Side-chain substitutions in a minibinder directed at a DUF222 domain-containing protein

The target is a DUF222 domain-containing protein from an Acidimicrobiaceae bacterium, possibly a single domain of it, and the binder is a 66-residue miniprotein. All structures and binding effects described here come from prediction rather than measurement.

Target sequence: MAVTVAPREVVDEVHRASRALGLNADLADRLAVEIAFCEVHHGGGLAAWADLVAAGGDRLADAAHVPFRMTGAEVEARTTGTARIDLEPAVPLAVLARSIRDLDRRGICCTPSPDGRPGTDLVTALDLAVGDPDPTADARIAERSQDALNHGVDVDADLWRLLRGRSHDFLVAESVLDAAHTEGQGGI

Starting binder: SEEALEETKKYIKENAGKKTFSVESVFDYIFKVLGIDDSPLPEGVYAEGFLWKAAELALKAKKENQ

Structure prediction before any mutation:
């Protein structure tokens, strides 16, 4: 079953749930934006997040670094005309889709294309080349984004509950630390 | 930060001749050894961040050692 939520709720809950799992604020912020973008425009963002969590170990953190690694691939593509990033182990499209869109806007075409693919599709490599932006993509993305802002996004209810549970664990931990500081400083 | 860039330059200088050296190996060093995970460049602004500079230096060093 699905629940309808605001795009900001997806960002906030993924951020906090990822923090609870050990990601620092910067990684959690970037990952949350990538996952939310994917959920709005592709579907399967939260499912991909859950798959990474279930894989355990450093998988969530390593996937969260992929957008940063794409900066290096972009520089190489602009310098030599092409670049390739090998993703071992494979990562879900959910951590790439927004970054690929941003690259396209800047004249870097990525293969395989994210178009029509859910966030749970695994990517083993990405090829970057200098190329012309898709002239219709900004309008399509803006229209879908505005619709999601106006009406919300449907997400899997079980995944949402899982995400909310982990997000709550982070908030409880932060409250305990804040209460300890305040109590030590003499609240009334 | 200036300190992170200097450490990255040192790594690049010491490792640029190795077969395993690449932009990815520099980024592995930054993330896993230095423990730095600065954000990518903001949307619409690129070419000025630490990671961008590190990638440029890595590519230059790779080319000079081929």

The site centres on a helical stretch of the target from His65 to Thr79. It offers nonpolar surface at Phe68 and Val75, an opening at Gly72, which has no side chain, and charged groups such as Arg69. The binder meets it with helix 2, helix 3 and the loop between them. Each candidate is compared with the parent sequence, the best design up to that point.

The model suggests that D38W, A55W and E56L together leave affinity far lower than before, with no reliable pose. Binder Asp38 has no lasting target contact and Glu56 only grazes target Val75, but Ala55 sits against that valine, where tryptophan may not fit.

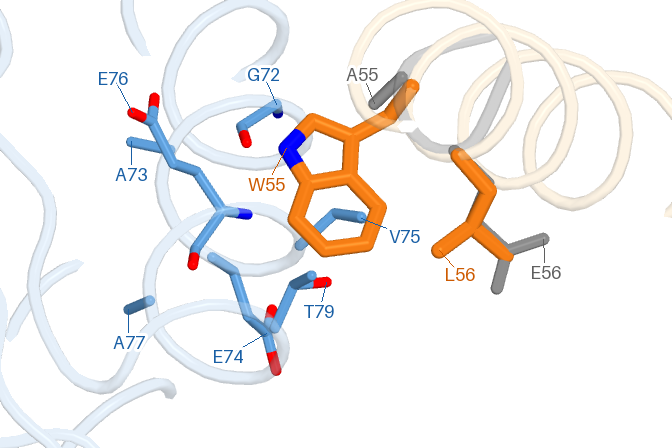
A55W and E56L near target Val75 on the parent's pose, with old side chains gray, new ones orange and target residues blue. The close-ups each come from a single predicted structure, whose polar contacts are dashed; the description keeps to bonds found in a majority of the models.

With E24Q and E56L, the binder is predicted to bind much more tightly. In helix 2, Glu24 only brushes the target, whereas Gln24 hydrogen-bonds to the backbone and side chain of target Arg69 and rests on target Ile85. An amide can donate hydrogen bonds as well as accept them, which may explain the fit. In helix 3, Leu56 packs on target Val75, a natural nonpolar partner. Binder Leu59 also reaches target Thr79, and binder Tyr46 now lies by target His65 instead of Arg78. Both substitutions are carried forward, though their contributions cannot be separated.

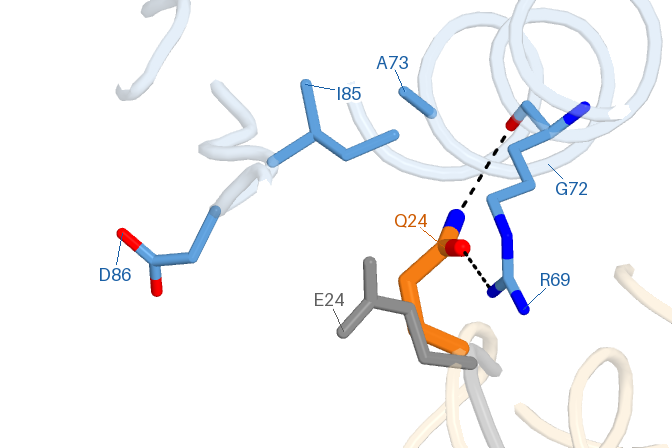
E24Q beside target Arg69 and Ile85.

Pairing V23T with L56P is predicted to be strongly unfavorable, and no dependable pose emerges. Threonine brings a hydroxyl to the nonpolar contact between binder Val23 and target Gly72. Proline removes the leucine from target Val75 and probably distorts helix 3.

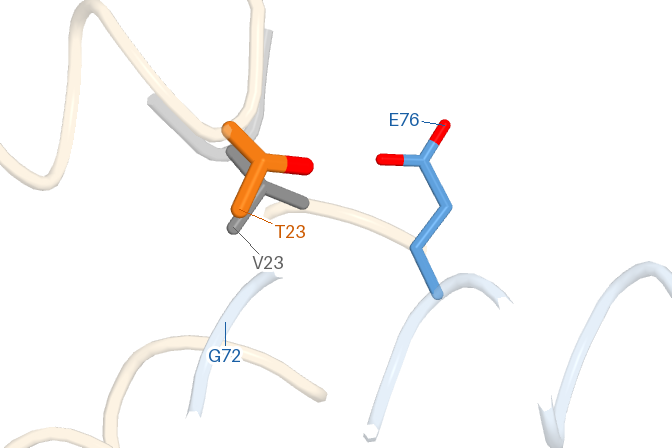
V23T near target Gly72 and Glu76, on the parent's pose.

If F31T, P40L and Y46T are made, predicted binding is much poorer and the binder's placement uncertain. Binder Pro40 has no persistent contact in the parent sequence, but Phe31 lies against target His65 and Arg69, and Tyr46 covers target Asp26, Leu27, His65 and Phe68. Threonine is probably too short to replace either ring.

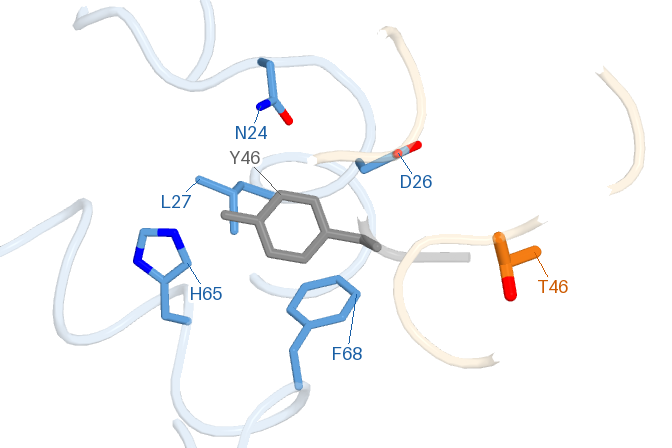
Y46T near target Asp26, Leu27, His65 and Phe68, on the parent's pose.

Within the binder, the combination of F31Y, L56H and L59F sharply decreases predicted affinity, leaving the pose unresolved. Position 31 gains a hydroxyl, while rings replace the leucines on target Val75. That patch may prefer flexible aliphatic side chains, although any of these substitutions could be responsible.

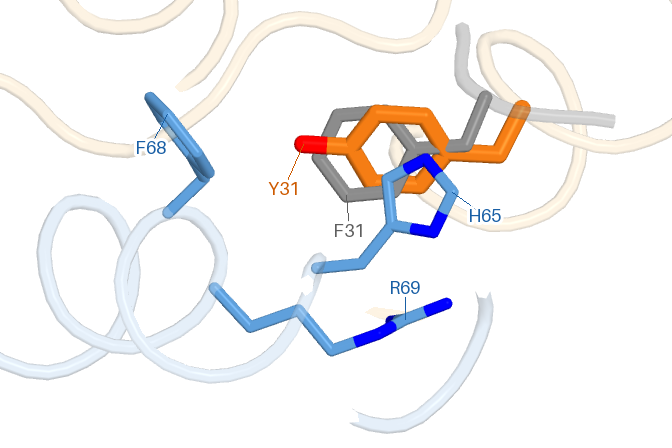
F31Y by target His65, Phe68 and Arg69, on the parent's pose.

For the V23F, F31H and L59R candidate, computed affinity falls steeply and no convincing complex forms. Phenylalanine may crowd target Gly72, histidine offers target His65 and Arg69 a smaller, more polar ring, and arginine puts a charge where leucine covered target Val75.

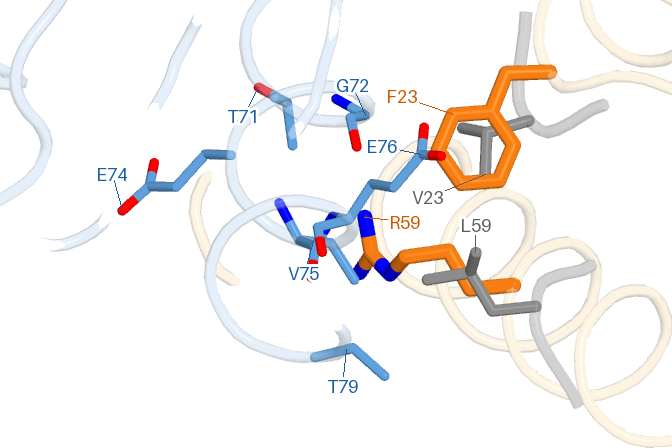
L59R and V23F near target Gly72, Val75 and Glu76, on the parent's pose.

The model suggests that V23H with L41T leaves affinity far below that of the parent sequence, without a trustworthy pose. Binder Leu41, in the loop, has no regular target contact. Histidine at 23 is both larger and more polar than valine, plausibly a poor match for the close approach to target Gly72.

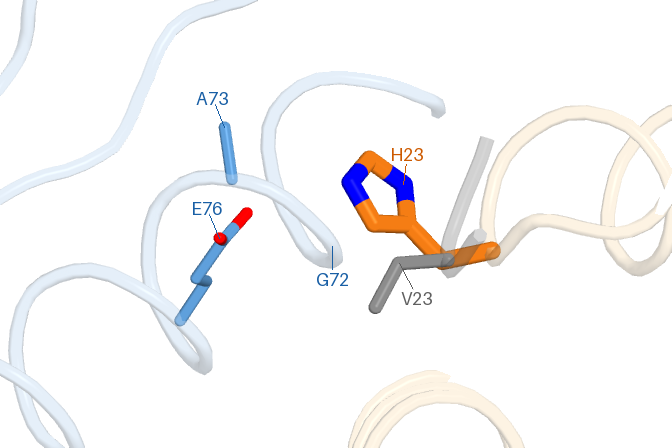
V23H by target Gly72, Ala73 and Glu76.

Carrying F31P and L41N, the binder is expected to bind far more loosely, in no well-defined position. Proline removes the ring from target His65 and Arg69 and is likely to disrupt helix 2. Any effect of asparagine in the loop cannot be distinguished.

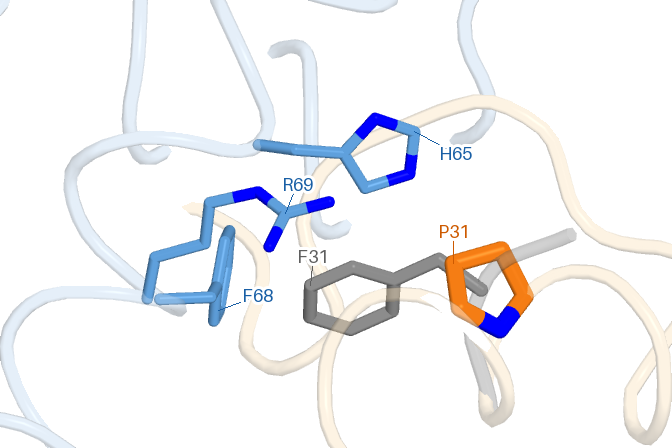
F31P near target His65, Phe68 and Arg69, on the parent's pose.

The loop substitutions P40K and E43I are strongly unfavorable in the prediction. Position 40 stays clear of the target, and binder Ile43 packs on target Arg30, whereas Glu43 only skimmed target Asp26. These contacts do not explain the loss, which might reflect an altered loop shape.

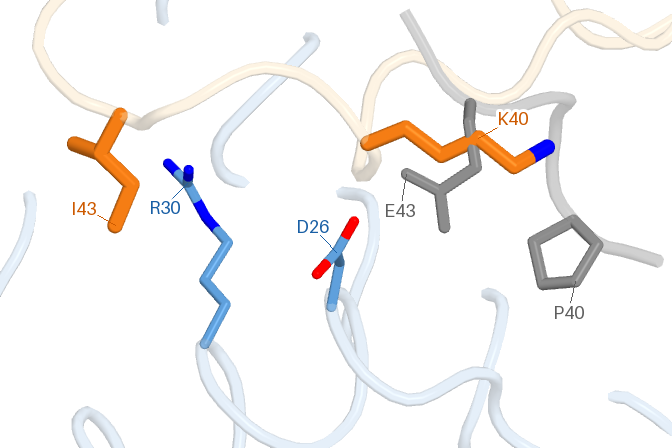
E43I and P40K with target Asp26 and Arg30, the parent laid onto the new pose.

If Q24E and E43A are made, binding is expected to be much poorer, and the pose is doubtful. Alanine removes only a marginal contact with target Asp26. The likelier cause is the return to glutamate at 24, whose carboxylate cannot donate a hydrogen bond to the backbone of target Arg69.

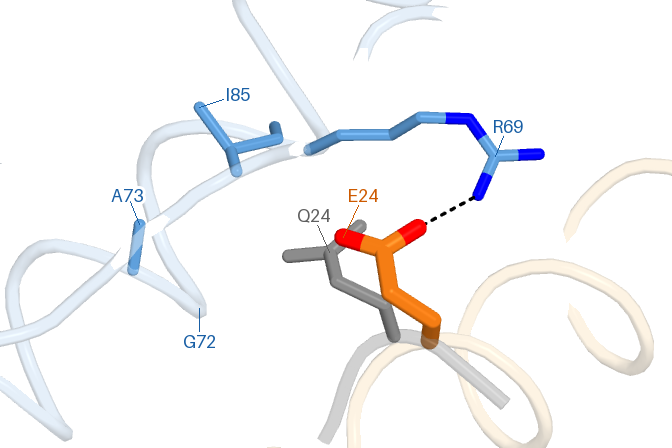
Q24E beside target Arg69 and Ile85.

Introducing Y46L and L51D greatly decreases modelled affinity, and the binder finds no settled position. Leucine lacks the hydroxyl with which binder Tyr46 can hydrogen-bond to target His65. Aspartate at 51, in helix 3, replaces a nonpolar contact on target Phe68 with a charge that would be costly to bury.

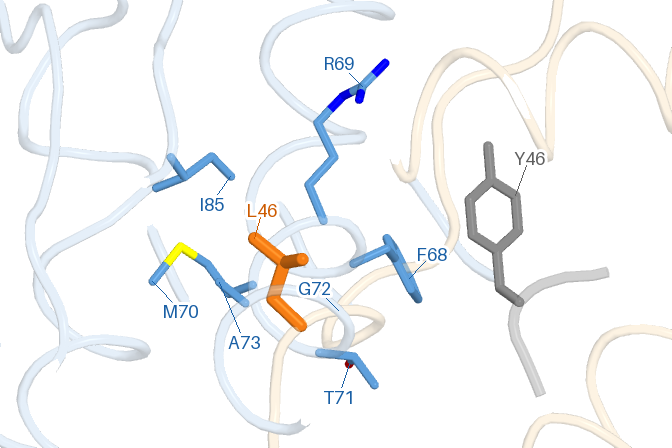
Y46L on the parent's pose, with target Phe68, Arg69 and Thr71 drawn.

For the Q24R, D28Y and L56W candidate, predicted affinity drops far, with no credible pose. Arginine at 24 would set a like charge beside target Arg69 just as tyrosine removes the salt bridge from binder Asp28. Tryptophan may also be too bulky against target Val75.

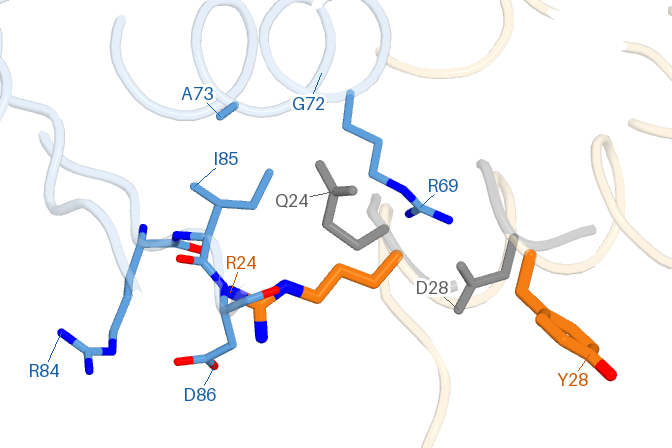
Q24R and D28Y around target Arg69 and Ile85, on the parent's pose.

The model suggests that Q24M and D28K leave affinity much lower, and it cannot place the binder with confidence. Methionine resembles glutamine in size but lacks its amide, and lysine probably turns attraction to target Arg69 into repulsion.

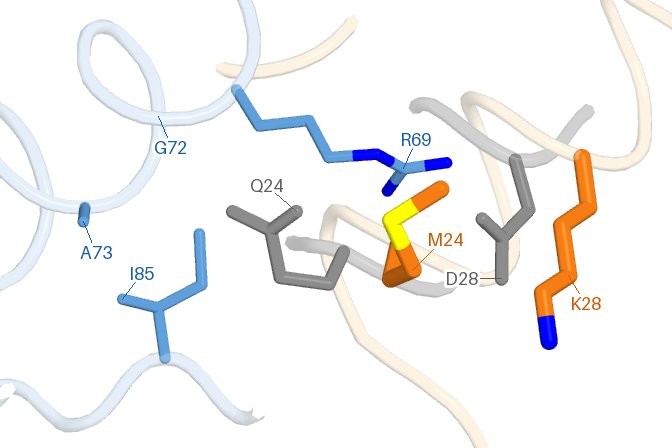
Q24M and D28K around target Arg69, on the parent's pose.

With K13E, L41V and P42A, the binder is predicted to bind far more tightly. None of these positions, in helix 1 and the loop, contacts the target consistently before or after. Elsewhere, binder Phe31 regains packing on target Phe68, and binder Leu51 on target Thr71. The effect appears indirect, perhaps through better seating of the helices, and cannot be assigned to one substitution. All are kept in the new parent sequence.

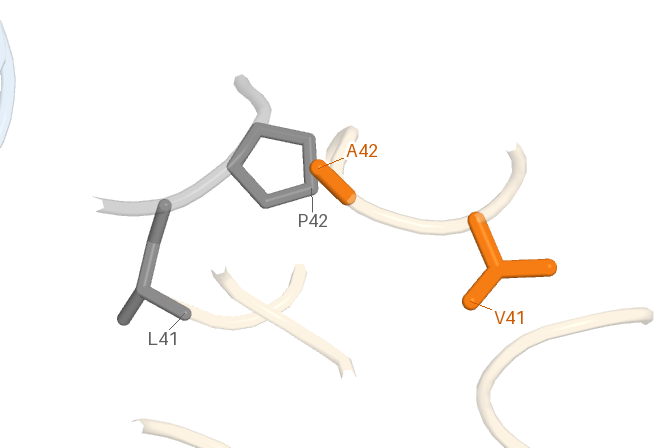
L41V and P42A, the parent laid onto the new pose, with no target residue near enough to draw.

The set Q24W, F27Y and W52Y is computed to be highly unfavorable and yields no reliable pose. Tryptophan displaces the amide at target Arg69, and position 27 gains a hydroxyl where it lies against target Arg69 and Gly72. Tyrosine at 52 offers less surface than the tryptophan that spans target Glu74, Val75 and Arg78.

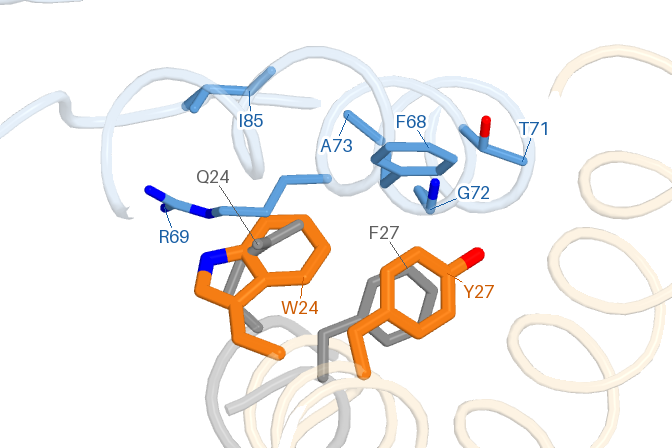
Q24W and F27Y near target Arg69, Gly72 and Ile85.

If Y46F and A55G are made, predicted binding is far poorer. Binder Phe46, lacking the hydroxyl, leaves the pocket around target His65 for target Glu74, and Gly55 hardly reaches target Val75. Binder Phe27 picks up target Thr71, but Gln24 loses its hydrogen bond to the target Arg69 side chain. The hydroxyl and the alanine methyl may each help hold the interface in register.

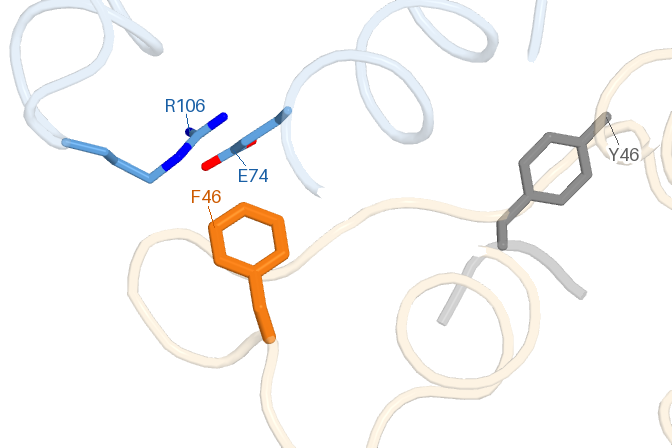
Y46F with target Glu74 and Arg106, the parent laid onto the new pose.

Within the binder, Q24D with K32Q greatly decreases predicted affinity. Position 32 has no lasting contact in either form. Asp24 makes a salt bridge with target Arg69 but gives up the backbone hydrogen bond and the packing on target Ile85, while binder Leu59 loses target Thr79. Opposite charge alone seems a poor exchange for glutamine's reach and amide.

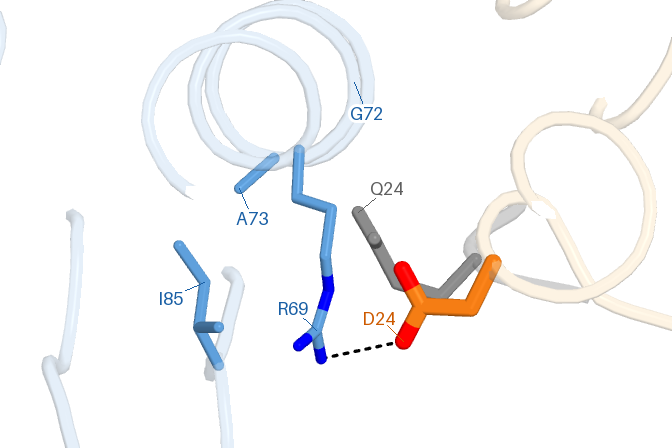
Q24D beside target Arg69 and Ile85.

For the V23R, F27L and L51P candidate, expected affinity falls sharply and the pose is indeterminate. Arginine is long and charged for the space over target Gly72, and leucine removes the flat ring from target Arg69. Proline probably disturbs helix 3 where it meets target Phe68 and Thr71.

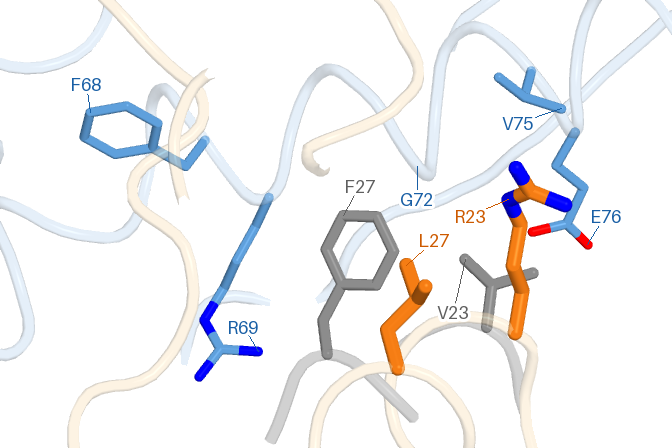
V23R and F27L near target Arg69 and Gly72, on the parent's pose.

The best design overall carries K13E, E24Q, L41V, P42A and E56L. It is predicted to bind far better than the starting binder, with a confidently modelled interface.

Final binder: SEEALEETKKYIEENAGKKTFSVQSVFDYIFKVLGIDDSPVAEGVYAEGFLWKAALLALKAKKENQ

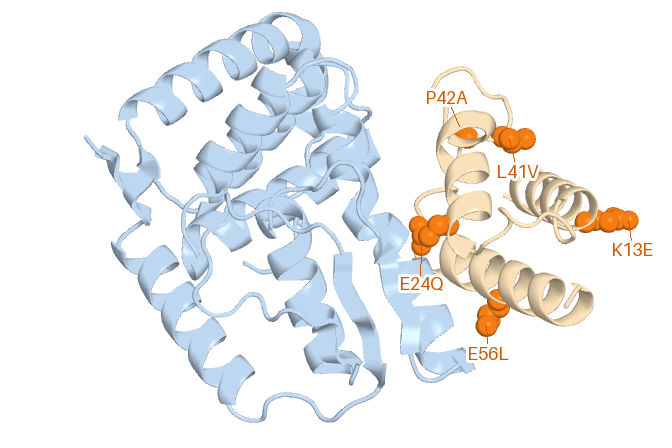
The final complex, target pale blue and binder pale orange, with side chains that differ from the start as orange spheres.

Because substitutions always come in groups, preferences at single positions remain inferences. On binder helix 2, the predictions favor glutamine at 24 and aspartate at 28 to engage target Arg69, compact valine at 23 over target Gly72, and phenylalanines at 27 and 31 along the target helix. In the loop they favor tyrosine at 46, hydrogen-bonded to target His65. On helix 3 they favor leucine at 51 against target Phe68, with Trp52, Ala55, Leu56 and Leu59 forming a nonpolar cluster around target Val75. They disfavor positive charge beside target Arg69, acids at 24, prolines in the contacting helices, and bulky or polar replacements over target Gly72 and Val75. Positions that do not touch the target also deserve attention, since they can shift predicted binding considerably.